# Side-chain swaps in a minibinder against Trichoplax Mediator subunit 28

The starting design was a 75-residue minibinder that laid two helices against a largely helical site on Mediator of RNA polymerase II transcription subunit 28 from Trichoplax. All structures and binding outcomes described here were computed, not measured.

Target sequence: MSENLIDQLEDNLKDCVNCIGKKLGEEDLKVVTDKFIECSQRVEDYFLKYGITQNKVKNITYGDVAQLKDELERKELLLKRNLDKLTEYQSTLDQLHQQDLTKWKE

Starting design: PPSSSSSASARRRRRRVRRLLREILANLKELKAIGKELVRQVKNGSLSISLLQEFIRLIKRIIRQLRIAIALALA

Structure prediction before any mutation:
Amino acid sequence: MSENLIDQLEDNLKDCVNCIGKKLGEEDLKVVTDKFIECSQRVEDYFLKYGITQNKVKNITYGDVAQLKDELERKELLLKRNLDKLTEYQSTLDQLHQQDLTKWKE
Amino acid sequence: PPSSSSSASARRRRRRVRRLLREILANLKELKAIGKELVRQVKNGSLSISLLQEFIRLIKRIIRQLRIAIALALA
Repeated sequence: MSENLIDQLEDNLKDCVNCIGKKLGEEDLKVVTDKFIECSQRVEDYFLKYGITQNKVKNITYGDVAQLKDELERKELLLKRNLDKLTEYQSTLDQLHQQDLTKWKE
Repeated sequence: PPSSSSSASARRRRRRVRRLLREILANLKELKAIGKELVRQVKNGSLSISLLQEFIRLIKRIIRQLRIAIALALA
């Protein structure tokens, strides 16, 4: 498809050259010139569309990695909070155990 | 012998038109080569912005040459 656009651009320009060489009237020359200009715009749009599509694929892949990284960081934060809570419970149990030992000496 | 000043002017315009058309066809060869390279770059996953800008500048040059050739041909 892309090489077809370059071939179309070449063909339309050759038409312009032929029409000028045949000294066709102003209206005929405007038609072929407008065709070439429109074809050149389509070729430019093709390269821009392809560049935008390539950027979208790259951005989607990058976005997926970033989303997974954020999710991992959130889970690591939750794990750390739970470990801190377990450490706090362990400390509380140690304190209660120490109080029990104090009762025995009573 | 009759005056030929208007004929000389028409001959000069026709020579300028032919020269412009030759330049346009030469620029077409370069445009085609650059366009095929751009397509190859797109297929390889990498598009050179500077080469694309050169392609576009060449198209604009060809359009200017076309406009001049048309103006001379219609004169």

On the binder's first helix, Leu21, Ile24, Leu25, Leu28 and Leu31 covered a hydrophobic stripe formed by target Leu9, Leu13, Val17 and Ile20, and binder Lys32 made a salt bridge with target Glu10. Near the turn, binder Leu38, Val42, Leu52 and Phe55 gathered around target Phe47. The second helix ran back past target Glu44, Ser40, Phe36 and Leu29. Each mutant was built from, and compared with, the best design at that point, called the parent sequence.

## Arg16Glu/Leu25Gln

Arg16Glu/Leu25Gln raised the binder's predicted affinity. Position 16, on the first helix, had no stable target contact in either form, and Gln25 rested on target Val17 as the leucine had. The contacts did not explain the gain or single out either swap. Both were carried forward.

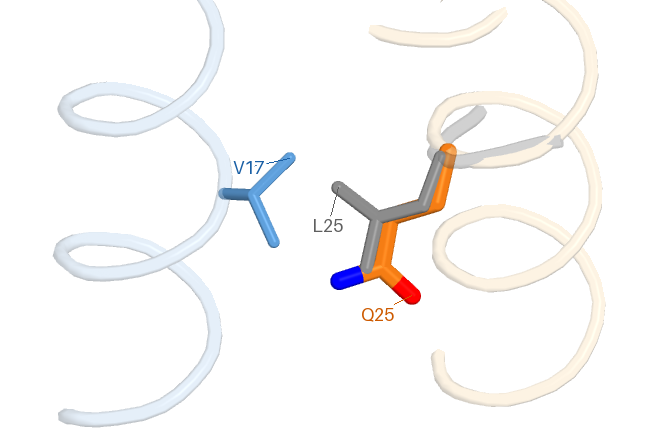
Leu25Gln is shown beside target Val17, with the old side chain gray, the new one orange and the target residue blue. Here and below, any dashes link polar atoms that lie close in one sampled model; a bond that most other predictions lack is treated as absent in the text.

## Ile59Val

Compared with the parent sequence, the Ile59Val mutant showed a loss of predicted affinity. On the second helix, Ile59 had packed against target Ser40, whereas valine, one carbon smaller, only grazed target Ser40 and Glu44. Looser packing may have been costly in this background, and the swap was dropped.

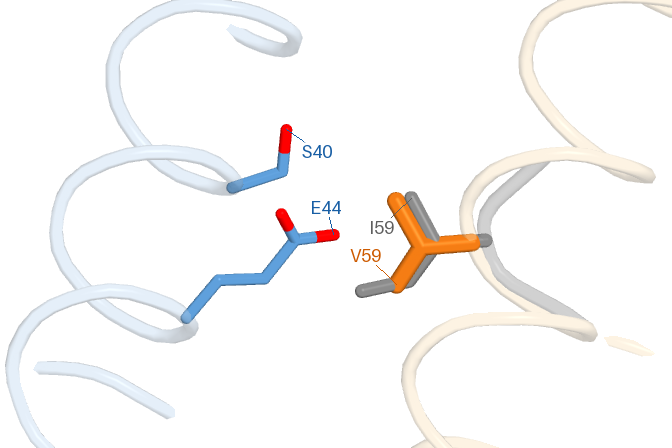
Ile59Val is shown with target Ser40 and Glu44.

## Ala73Val

After Ala73Val, the computed affinity was lower. Ala73, near the end of the second helix, had lightly touched target Ile20, while valine lay against target Lys23. The added contact offered no clear reason for the loss, and alanine stayed.

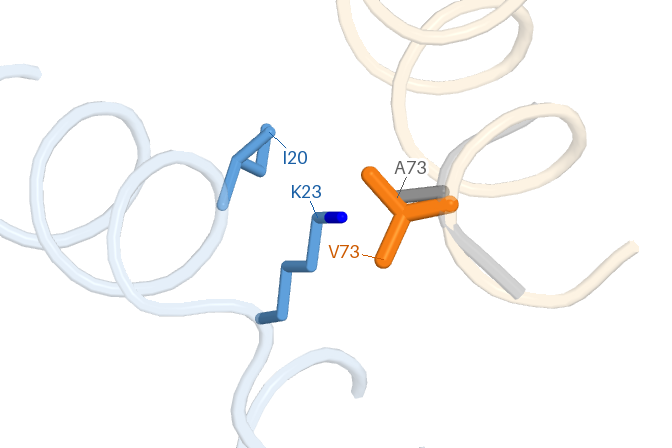
Ala73Val is shown with target Ile20 and Lys23, the old binder overlaid on the new pose.

## Gly35Val/Leu47His

Gly35Val/Leu47His sharply lowered predicted affinity. Binder Gly35 had sat close to target Ile6 and Phe47, and Leu47 in the binder's loop had leaned on target Tyr50. The mutant could not be placed reliably on the target. Valine may have crowded the interface, or polar histidine may have replaced leucine poorly against the aromatic ring. Neither swap was tested alone or kept.

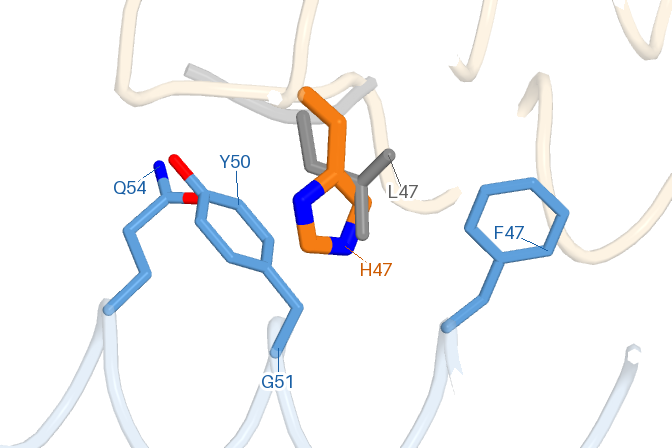
Leu47His is shown with target Phe47, Tyr50, Gly51 and Gln54, the mutant overlaid on the earlier pose.

## Ile56Thr

Relative to the parent sequence, the binder carrying Ile56Thr gained predicted affinity. Ile56, on the second helix, had pressed a nonpolar side chain against target Glu44. Threonine formed a hydrogen bond to that glutamate, and binder Ile59 now packed against it too. A hydroxyl group probably suited the carboxylate better than hydrocarbon did. Thr56 joined the parent sequence.

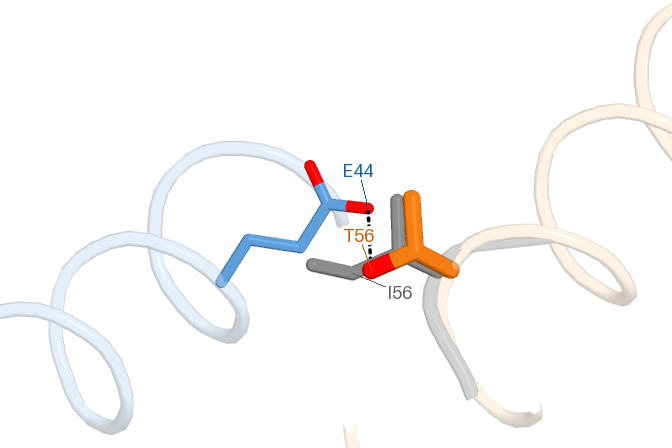
Ile56Thr is shown with target Glu44.

## Leu28Ala

After Leu28Ala, the modelled affinity was lower. From the first helix, Leu28 had spanned target Glu10, Leu13 and Lys14, of which alanine reached only Leu13. The hydrogen bond from binder Thr56 to target Glu44 also disappeared, suggesting that the larger side chain helped seat both helices. Leucine was retained.

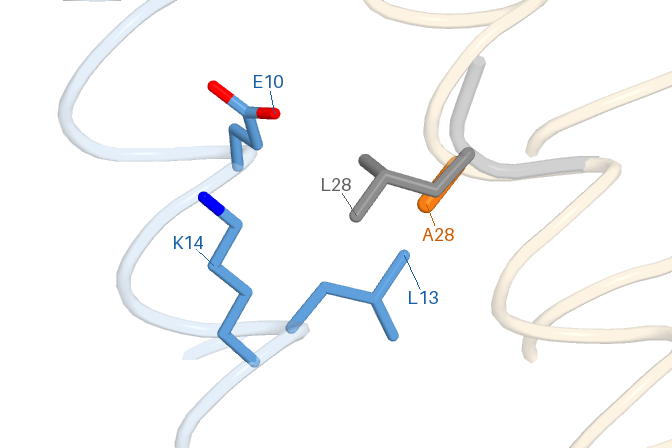
Leu28Ala is shown with target Glu10, Leu13 and Lys14.

## Ile63Met

Ile63Met greatly reduced the expected affinity. Both side chains packed from the second helix onto target Phe36 and Ile37, and binder Ala69 even gained contact with target Ile20, so the contacts alone left the drop unexplained. Compact, branched isoleucine may have fitted this patch better than long, flexible methionine. The swap was discarded.

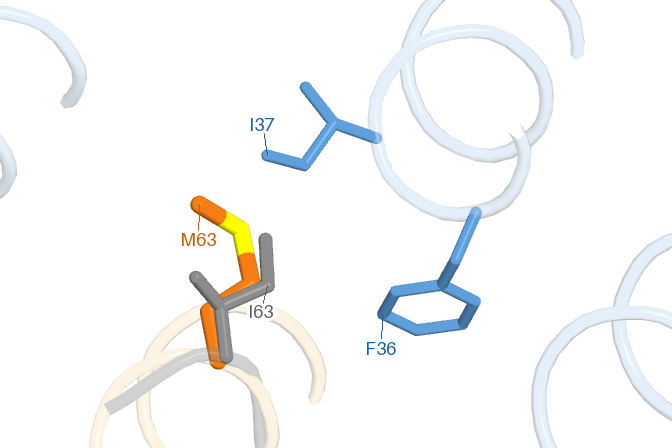
Ile63Met is shown with target Phe36 and Ile37, the old binder overlaid on the new pose.

## Gln25Leu/Thr56Ile

Compared with the parent sequence, the Gln25Leu/Thr56Ile mutant lost predicted affinity. Position 25 still met target Val17, but Ile56 exchanged the hydrogen bond to target Glu44 for simple packing. Binder Ile59 lost contact with that glutamate, while binder Ile70 picked up target Thr33. The result agreed with the earlier benefit of threonine, although position 25 may also have contributed. Gln25 and Thr56 stayed.

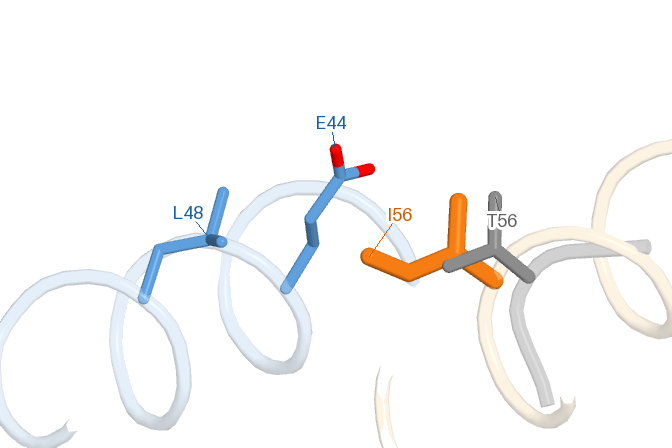
Thr56Ile is shown with target Glu44 and Leu48.

## Leu38Gly/Ile59Val

After Leu38Gly/Ile59Val, the predicted affinity was higher. Gly38 gave up most of the leucine's contact with target Phe47, and Val59 kept target Ser40 but not Glu44. Elsewhere, binder Leu31, Lys36 and Leu47 gained packing on target Phe36, Ile6 and Phe47, respectively. Removing bulk may have let the binder settle more closely. Ile59Val alone had been unfavorable in an earlier parent sequence and Leu38Gly was never isolated, so the gain could be assigned only to the pair. Both were carried forward.

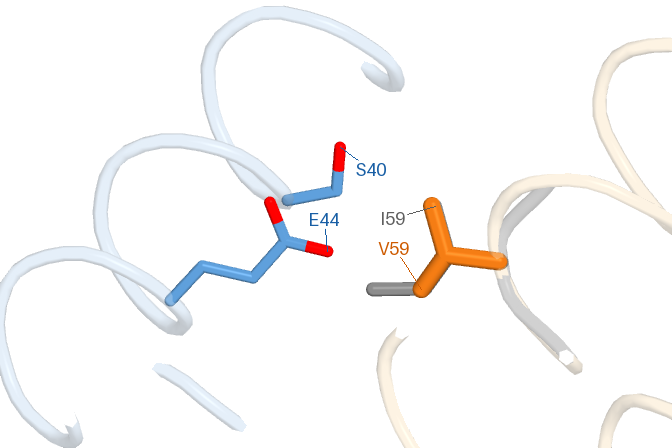
Ile59Val is shown with target Ser40 and Glu44, the old binder overlaid on the new pose.

## Lys36Arg/Gln65Lys

Lys36Arg/Gln65Lys left the computed affinity about the same. On the first helix, Arg36 only brushed target Ile6, where lysine had packed. Position 65, on the second, made no lasting target contact before or after. Neither swap was adopted.

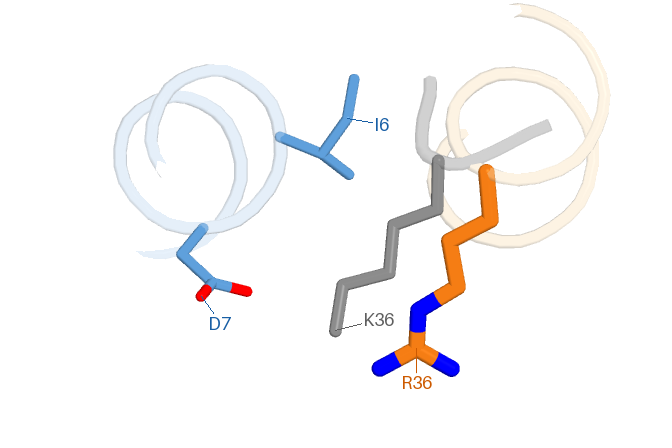
Lys36Arg is shown with target Ile6 and Asp7.

## Lys29Pro/Glu54Arg

Against the parent sequence, the Lys29Pro/Glu54Arg mutant showed essentially no change in predicted affinity. Neither position consistently engaged the target, which may explain the tolerance. Proline tends to distort helices, however, and neighboring binder Leu28 lost its contact with target Leu13. The pair was set aside.

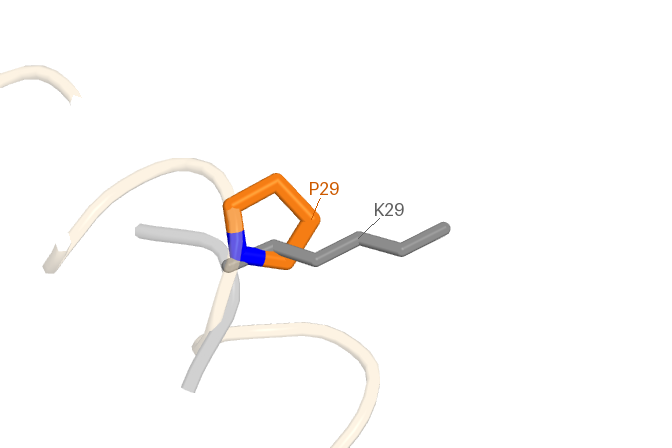
Lys29Pro is shown with no target residue near enough to draw.

## Val17Tyr

After Val17Tyr, the modelled affinity was much lower. Binder Val17 had scarcely reached target Ile20, whereas tyrosine packed on it and hydrogen-bonded to its backbone. Binder Arg14 also no longer lay near the like charge of target Lys23. However, binder Leu21 lost its hold on target Val17 and Ile20. The bulky ring probably displaced packing worth more than the new bond, and valine was kept.

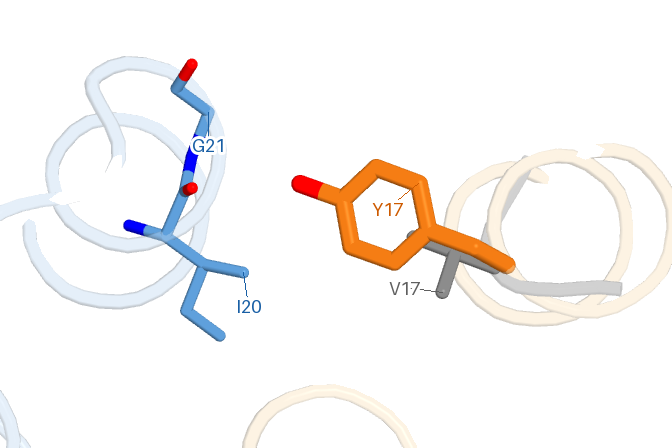
Val17Tyr is shown with target Ile20 and Gly21, the old binder overlaid on the new pose.

## Gln65Lys/Ala73Val

Gln65Lys/Ala73Val kept predicted affinity roughly unchanged. Lys65 found no stable partner on the target, and Val73 again met target Lys23. Binder Ala69 gained packing on target Ile20 while binder Lys36 lost target Ile6, changes that may have offset each other. The parent sequence stood.

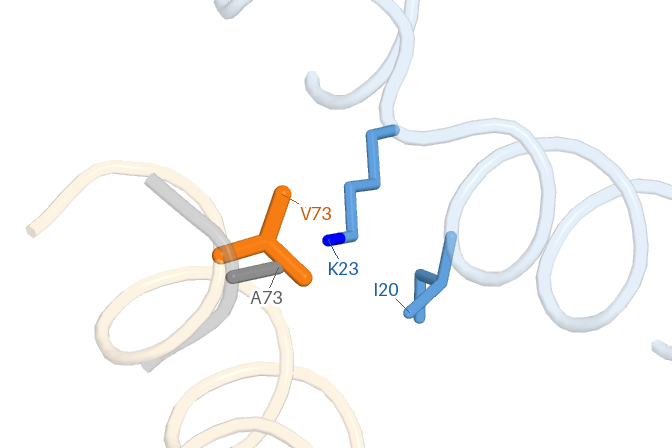
Ala73Val is shown with target Ile20 and Lys23.

## Leu52Ala

Compared with the parent sequence, the Leu52Ala mutant showed little change in expected affinity. Early in the second helix, Leu52 had covered target Phe47 and Leu48. Alanine retained only the phenylalanine, but binder Thr56 gained packing on target Glu44, perhaps compensating. The swap was not carried forward.

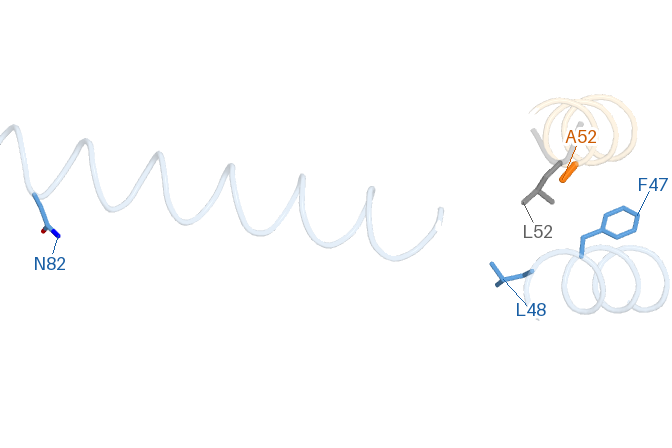
Leu52Ala is shown with target Phe47, Leu48 and Asn82.

## Lys36Arg

After Lys36Arg alone, the predicted affinity was about the same. Arginine preserved the packing on target Ile6 and added a salt bridge to target Asp7. Such pairs often yield little when water competes for the charges, as may have happened here. Lysine remained.

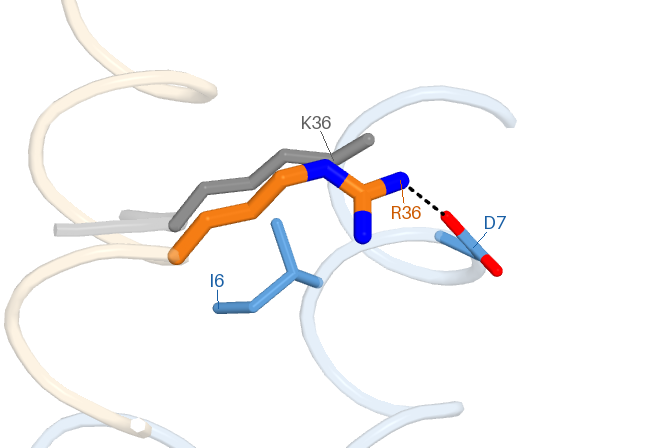
Lys36Arg is shown beside target Ile6 and Asp7.

## Ser4Pro/Ala73Val

Ser4Pro/Ala73Val made little difference to the computed affinity. Position 4, near the binder's amino terminus, had no persistent target contact in either form. Binder Val73 and Ala69 packed on target Lys23 and Ile20, respectively, but binder Lys43 lost a salt bridge to target Glu3. Gains at one end of the interface may again have been cancelled at the other, and neither swap was kept.

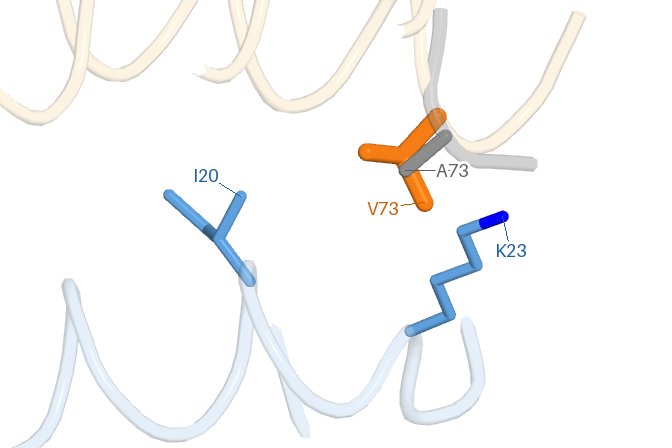
Ala73Val is shown beside target Ile20 and Lys23.

## Arg16Glu/Leu25Gln/Leu38Gly/Ile56Thr/Ile59Val

The best design overall combined these five swaps. Its predicted binding was far better than that of the starting design, and its interface was modelled with confidence.

Final design: PPSSSSSASARRRRREVRRLLREIQANLKELKAIGKEGVRQVKNGSLSISLLQEFTRLVKRIIRQLRIAIALALA

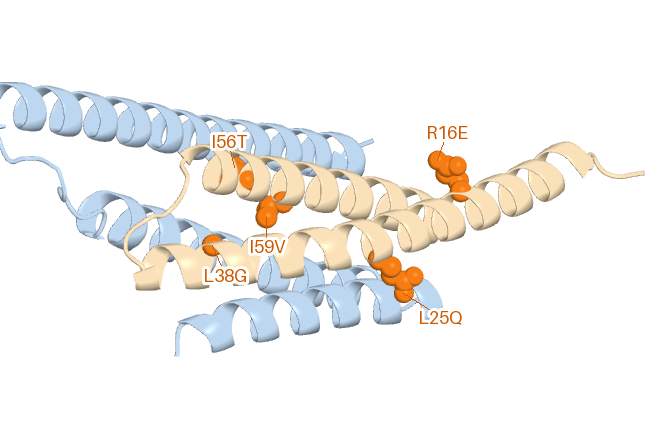
The final complex is shown with the target pale blue, the binder pale orange and the side chains that differ from the start as orange spheres.

The predictions favored a continuous hydrophobic face. Binder Leu21, Ile24, Leu28 and Leu31 followed the target stripe from Leu9 to Ile20, binder Ile62, Ile63 and Leu66 covered target Phe36, and binder Val42, Leu47 and Phe55 surrounded target Phe47. Single swaps supported leucine's reach at position 28 and isoleucine's shape at 63, whereas position 52 tolerated alanine. Opposite target Glu44, a small hydrogen-bond donor, Thr56, was preferred. Binder Lys32 and Lys43 paired with target Glu10 and Glu3, though neither lysine was varied.

More bulk or more contacts did not reliably improve predicted binding. The smaller Gly38 and Val59 were favored as a pair, as were Glu16 and Gln25, while Arg36 and Val73 brought no benefit. The predictions argued most strongly against tyrosine at binder position 17, methionine at 63, and valine at 35 combined with histidine at 47.